Engineer: The target is a DUF1508 domain-containing protein from Alphaproteobacteria, or possibly one domain of it: MKRETANRLCPRLGGMLEVIIERWTNPDGSTDYMWSVWQSGNRIQMSGTYPTSDAAEADAFEFCTETLNGTPDRVSRL

The starting binder is a nanobody, numbered sequentially along its chain: QVQLVESGGGLVQAGGSLRLSCAASRRTSSRGSMAWFRQAPGKEREFVAKIYFAGGYTTYGDSVKGRFTISRDKGKNTVYLQMDSLKPEDTAVYYCAAPYMAIGGNNFDMEYYWGQGTQVTVSS

Modelled complex:
């Protein structure tokens, strides 16, 4: 099985990888956090919710590493 | 367009237990969250418990902490509320809710899908 070699090549072809961490206010006044992953201006994945921005960021990095075989080039908090 | 259906409510003696279920009519995000709220007659709706799907994080209202446990069936669209050591003060209609991002916003507008509620009555 040779998936490791192919996976390493795919992320380099996709352009800049960006993570955006967003803070959301729910109707009951509580706060949740979400991440989204963008590549070359296109959103390729949007998360569910997390109780803190650190939890959201950690899962976003895990998604990038495991699914996209890469690390974010930029992380923004909104 | 997700419909949430609560079940498992009923009449129970103080000190007893009940398990509520909240089933989603369609697949929700595997990374979403779901919460339980309750409302007793003449009172404001009160937060009970919330579970975050991606990390398994849970939070509880102070009045139920240590007595109620929220969980979900991994990979399914169902969330549970195990209610132990029930008190008459727990009598209420219990609602499940799932947040979603409202249409037309790239801002911070979250809305809830709400279930119709299930009655829990705890007799003394």

Analyst: Every structure and binding outcome here is a computed prediction, not a measurement.

Engineer: Is the K50F design, changed in the binder's CDR2, predicted to bind more tightly than the starting one?

Analyst: No, less tightly. The mutation trades a positive charge for an aromatic ring, but neither design has a reliable pose, so contacts cannot explain the loss. The starting design remains the current lead.

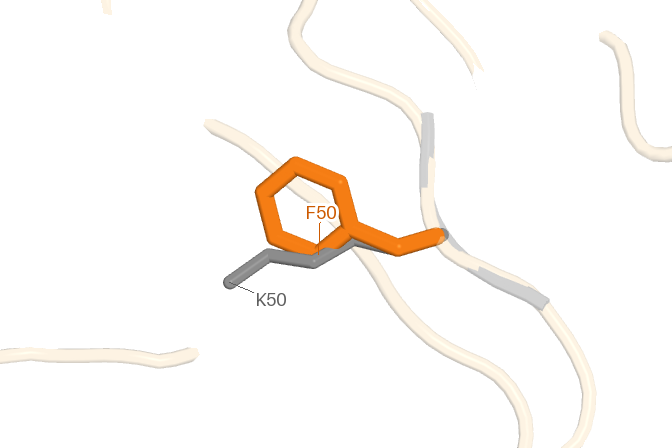
K50F, with the old binder laid onto the new pose and the old side chain gray, the new orange and target residues blue, though none is close enough to draw here. Each close-up shows one of several predicted models, with close polar atoms joined by dashes; the text counts only contacts that most of the models share.

Engineer: Is Y112I, in CDR3, expected to keep, gain or lose binding?

Analyst: It is likely to lose binding. Isoleucine lacks tyrosine's ring and hydroxyl, but with the placement uncertain before and after, I cannot say which matters.

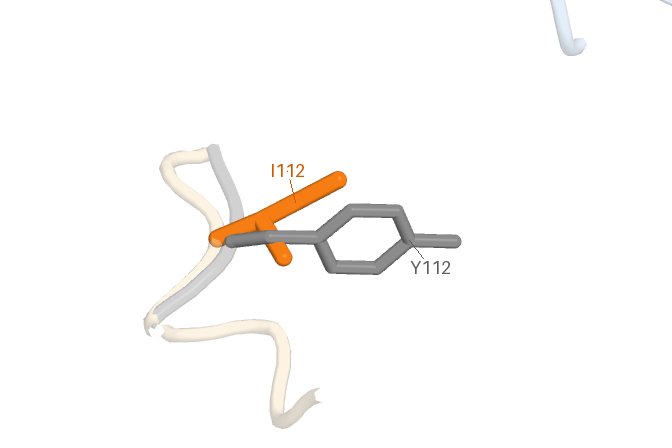
Y112I, with the old binder laid onto the new pose and no target residue near enough to draw.

Engineer: Would Y52L, in CDR2, be worth keeping?

Analyst: No, predicted binding declines. Leucine keeps some hydrophobic bulk, but its side chain cannot hydrogen bond. Again, there is no dependable pose to interpret.

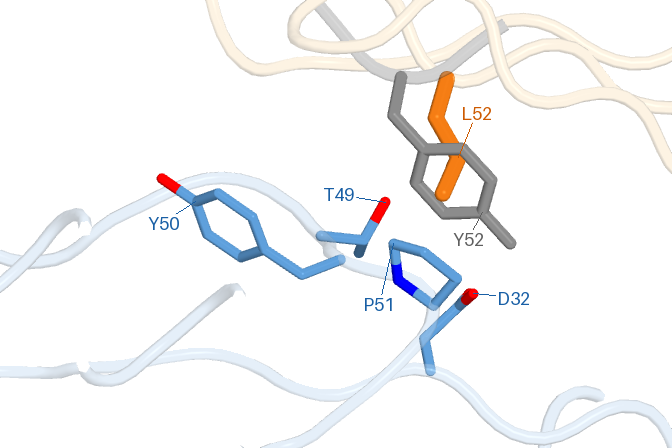
Y52L, with target residues D32, T49, Y50 and P51.

Engineer: Is complex formation favored or disfavored by K50I?

Analyst: Disfavored, in the prediction. Both hydrophobic replacements do worse than lysine, which suggests that its charge or flexibility is useful, although the pose is still unresolved.

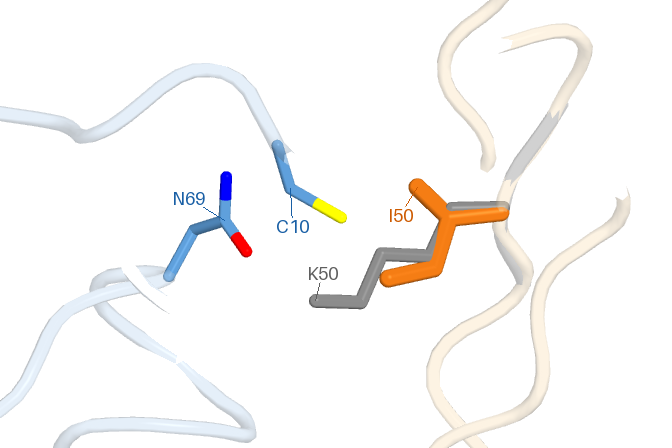
K50I, with the old binder laid onto the new pose, beside target residues C10 and N69.

Engineer: Is binding lower or higher after G32Y, in CDR1?

Analyst: Higher, as modelled, and a credible pose emerges. The binder's new Y32 rests against the target's M34, G48 and T49, and makes a backbone hydrogen bond to T49. Glycine has no side chain, so tyrosine plausibly supplies missing packing surface and may also steady the loop. The G32Y design becomes the current lead.

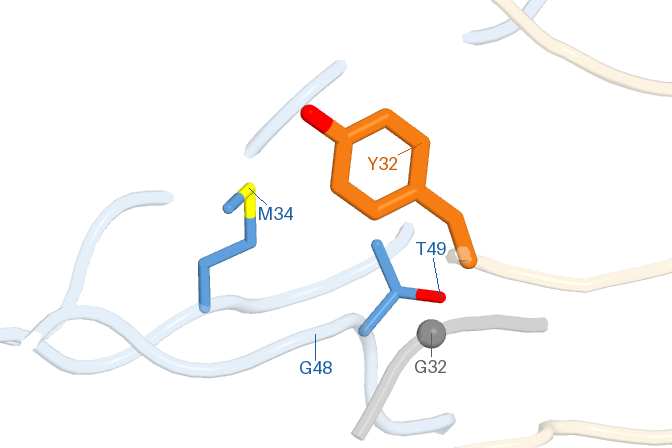
G32Y, with target residues M34, G48 and T49.

Engineer: Would you expect Y32M to destabilize that complex?

Analyst: No, its stability likely stays about the same. Methionine touches the same three target residues and keeps the backbone hydrogen bond. I infer that this spot needs some hydrophobic bulk, but not the ring or hydroxyl specifically. The current lead keeps Y32.

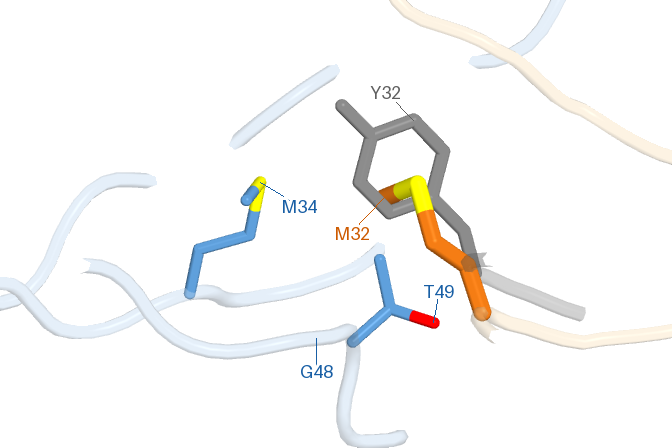
Y32M, with target residues M34, G48 and T49.

Engineer: Does the Y112L design bind more tightly than the current lead?

Analyst: No, it is predicted to bind far less tightly. The binder's Y112 lies against the target's N26 and P27 and hydrogen bonds to D28, all in one loop region. With leucine, the pose becomes unreliable. Like isoleucine earlier, it offers neither a flat ring for the proline nor a donor for the aspartate, which may explain both losses.

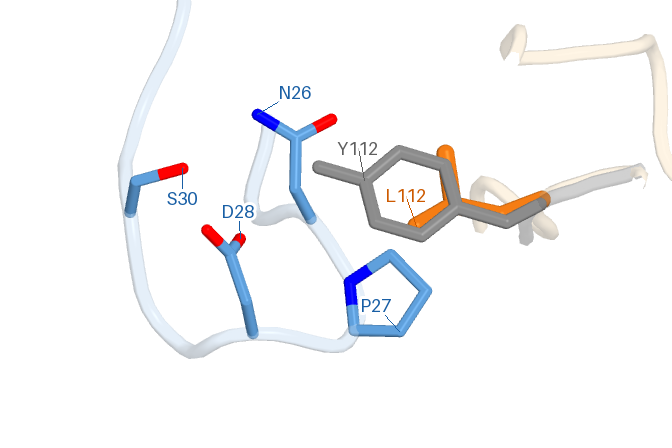
Y112L, laid onto the earlier design's pose, with target residues N26, P27, D28 and S30.

Engineer: Should F108N, in CDR3, keep, gain or lose binding?

Analyst: A large gain is likely. The binder's F108 contacts the target's E22, W24 and L78, and its backbone pairs with that of T25. Asparagine gives up E22 and L78, retains W24 and the pairing, and adds a hydrogen bond to the backbone of R23. A small amide seems to suit this strand's exposed backbone better than a ring does. The current lead is now G32Y/F108N.

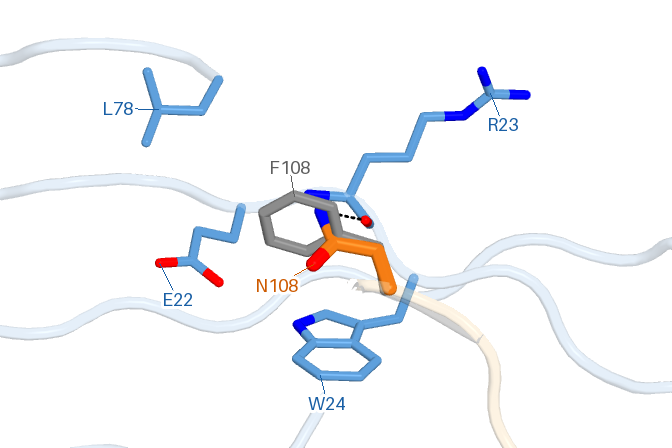
F108N, with target residues E22, R23, W24 and L78.

Engineer: If Y57N were adopted in CDR2, would it help binding?

Analyst: No, predicted binding falls sharply. The binder's Y57 covers the target's Y50 and P51, along with A55 in a helix. With asparagine, no pose can be trusted. A short polar side chain probably cannot replace the ring on this largely nonpolar patch.

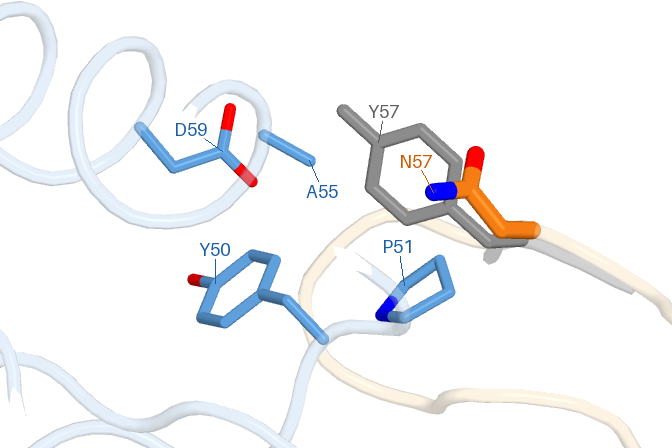
Y57N, with target residues Y50, P51, A55 and D59.

Engineer: Does G55N, also in CDR2, favor or disfavor the complex?

Analyst: The prediction strongly disfavors it. The binder's G55 only grazes the target's Y50 and D59. Asparagine makes fuller contact with Y50, but the binder's A54 loses its contact with the target's G48, and the binder's Y57 comes away from Y50. The added side chain may displace the loop, so that a local gain costs its neighbors their packing.

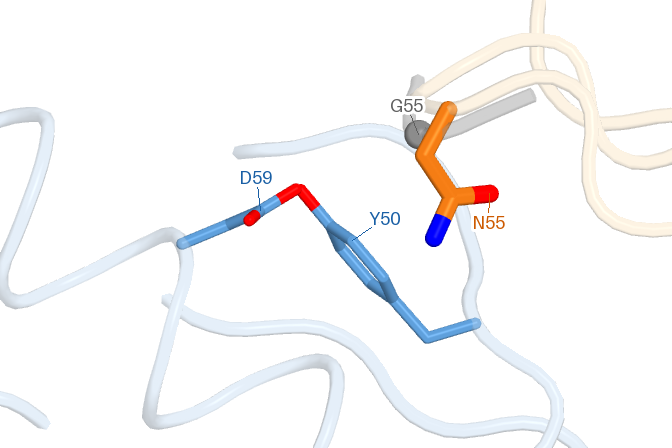
G55N, with target residues Y50 and D59.

Engineer: Is binding lower or higher with N107H, in CDR3?

Analyst: Neither; it is computed to be essentially the same. The binder's N107 just brushes the target's W24, and histidine makes no consistent contact. The position appears peripheral, and the current lead keeps N107.

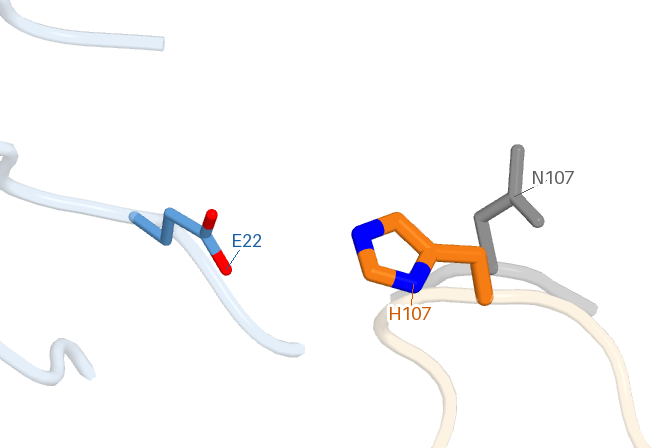
N107H, with target residue E22.

Engineer: Would you expect Y32W to destabilize the complex?

Analyst: Yes, it is likely to be greatly destabilized. Tryptophan keeps the contacts with the target's M34, G48 and T49, including the backbone hydrogen bond, so these do not explain the drop. Since tyrosine and methionine both fit, the double ring may exceed a size or shape limit.

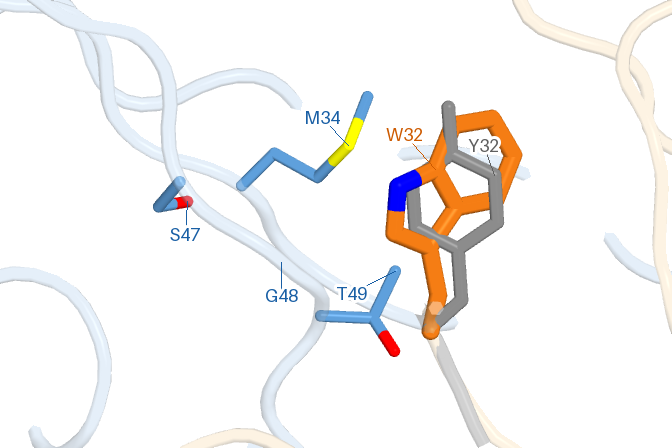
Y32W, with target residues M34, S47, G48 and T49.

Engineer: Does A54R, in CDR2, make the binder hold on more tightly than the current lead?

Analyst: No, much less tightly, by prediction. The binder's A54 nestles against the target's G48 and Y50. Arginine keeps Y50 and forms a salt bridge with the target's D59, while the binder's N108 gains a hydrogen bond to the target's E22. But the G48 contact is lost. Perhaps a close fit here is worth more than those polar additions.

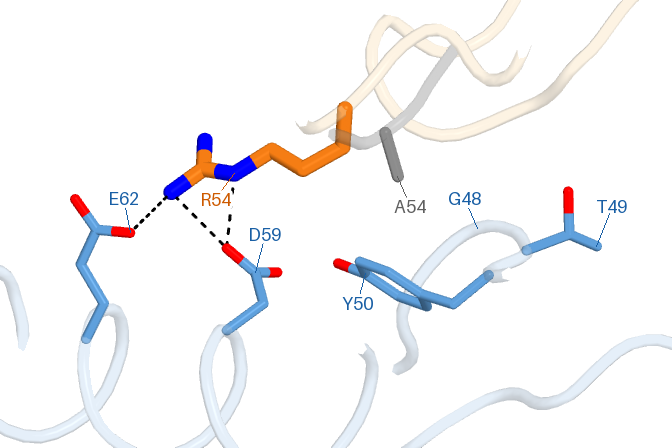
A54R, with target residues G48, T49, Y50, D59 and E62.

Engineer: Is Y52G expected to keep, gain or lose binding?

Analyst: It is likely to lose a great deal. In the current lead, the binder's Y52 hydrogen bonds to the target's D32 and fits against that residue, T49, Y50 and P51. Glycine removes the whole side chain, and the pose becomes uncertain. Since leucine also did worse, the site probably wants a ring with a polar tip.

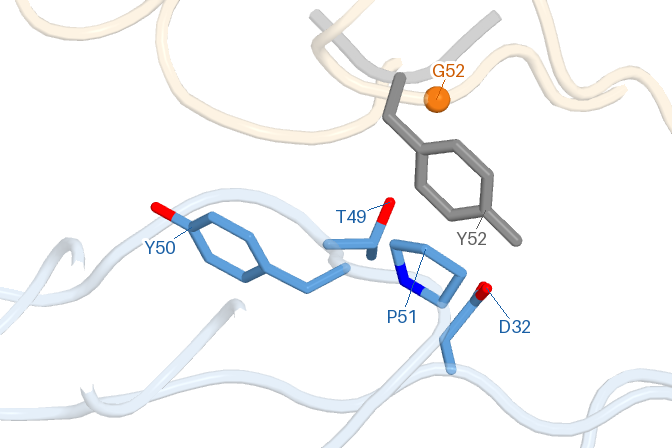
Y52G, with target residues D32, T49, Y50 and P51.

Engineer: Would D109E, in CDR3, be worth adopting?

Analyst: Yes, predicted binding improves. Glutamate keeps the negative charge and reaches one carbon further, yet both residues only skim the target's W24 and T25. The contacts do not account for the gain. The current lead becomes G32Y/F108N/D109E.

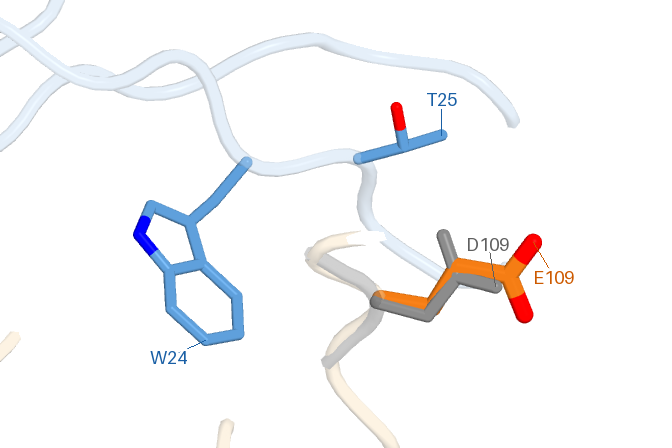
D109E, with target residues W24 and T25.

Engineer: Is complex formation favored or disfavored by N108Y?

Analyst: Heavily disfavored, in the model. Tyrosine still touches the target's W24, but loses both the hydrogen bond to R23's backbone and the backbone pairing with T25. Phenylalanine also fared much worse than asparagine, supporting the idea that a compact polar residue fits this strand better than an aromatic one.

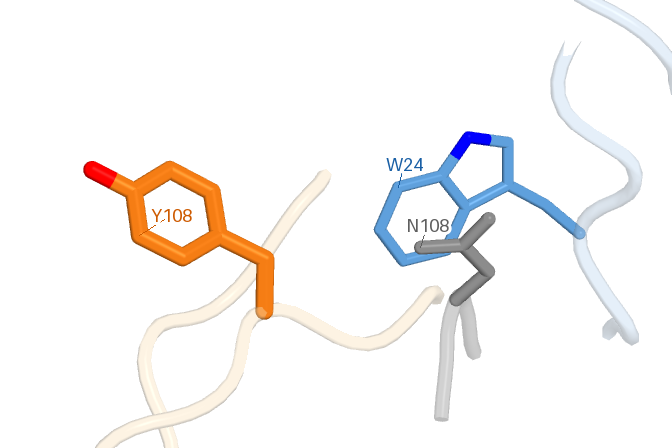
N108Y, with the old binder laid onto the new pose, beside target residue W24.

Engineer: Is binding lower or higher after A54S?

Analyst: Neither; the prediction is about the same. Serine sits against the target's G48 and Y50 just as alanine does. Taken with the arginine result, this suggests that small size matters more here than being nonpolar. The current lead keeps A54.

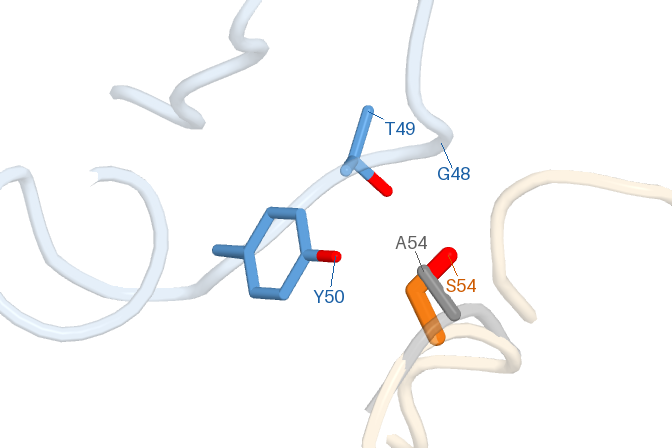
A54S, with target residues G48, T49 and Y50.

Engineer: Which design is best overall?

Analyst: G32Y/F108N/D109E is predicted to bind far better than the starting design, though its modelled interface is only moderately confident. Its sequence is: QVQLVESGGGLVQAGGSLRLSCAASRRTSSRYSMAWFRQAPGKEREFVAKIYFAGGYTTYGDSVKGRFTISRDKGKNTVYLQMDSLKPEDTAVYYCAAPYMAIGGNNNEMEYYWGQGTQVTVSS

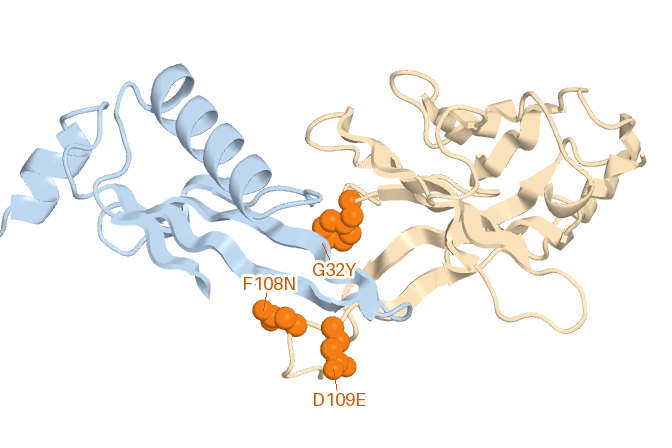
The whole final complex, with the target pale blue, the binder pale orange and the side chains that differ from the start as orange spheres.

Engineer: What does this target want from a binder?

Analyst: The predictions favor covering two regions. Around the target's loop from G48 to P51, they favor a moderately large side chain, tyrosine or methionine, at binder position 32, and tyrosines at 52 and 57. Between those tyrosines, position 54 does best small, as alanine or serine, and 55 as glycine. The target's D32 takes a hydrogen bond from the binder's Y52 and a salt bridge from its K50.

Along the target's R23 to D28, they favor asparagine at binder position 108 to bond with the strand's backbone, and tyrosine at 112 to meet P27 and D28. Glutamate is preferred to aspartate at 109 for unclear reasons, while 107 tolerates histidine. The binder's M110 also pairs with the target's T25 backbone and touches W24, its M101 contacts W24 and M34, and its framework F37 meets D28, but no mutation tests those three.

The predictions argue against hydrophobic replacements for the binder's K50, removing the rings at 52, 57 or 112, tryptophan at 32, aromatics at 108, and crowding 54 or 55. Even a new salt bridge can come with weaker predicted binding when existing packing is lost.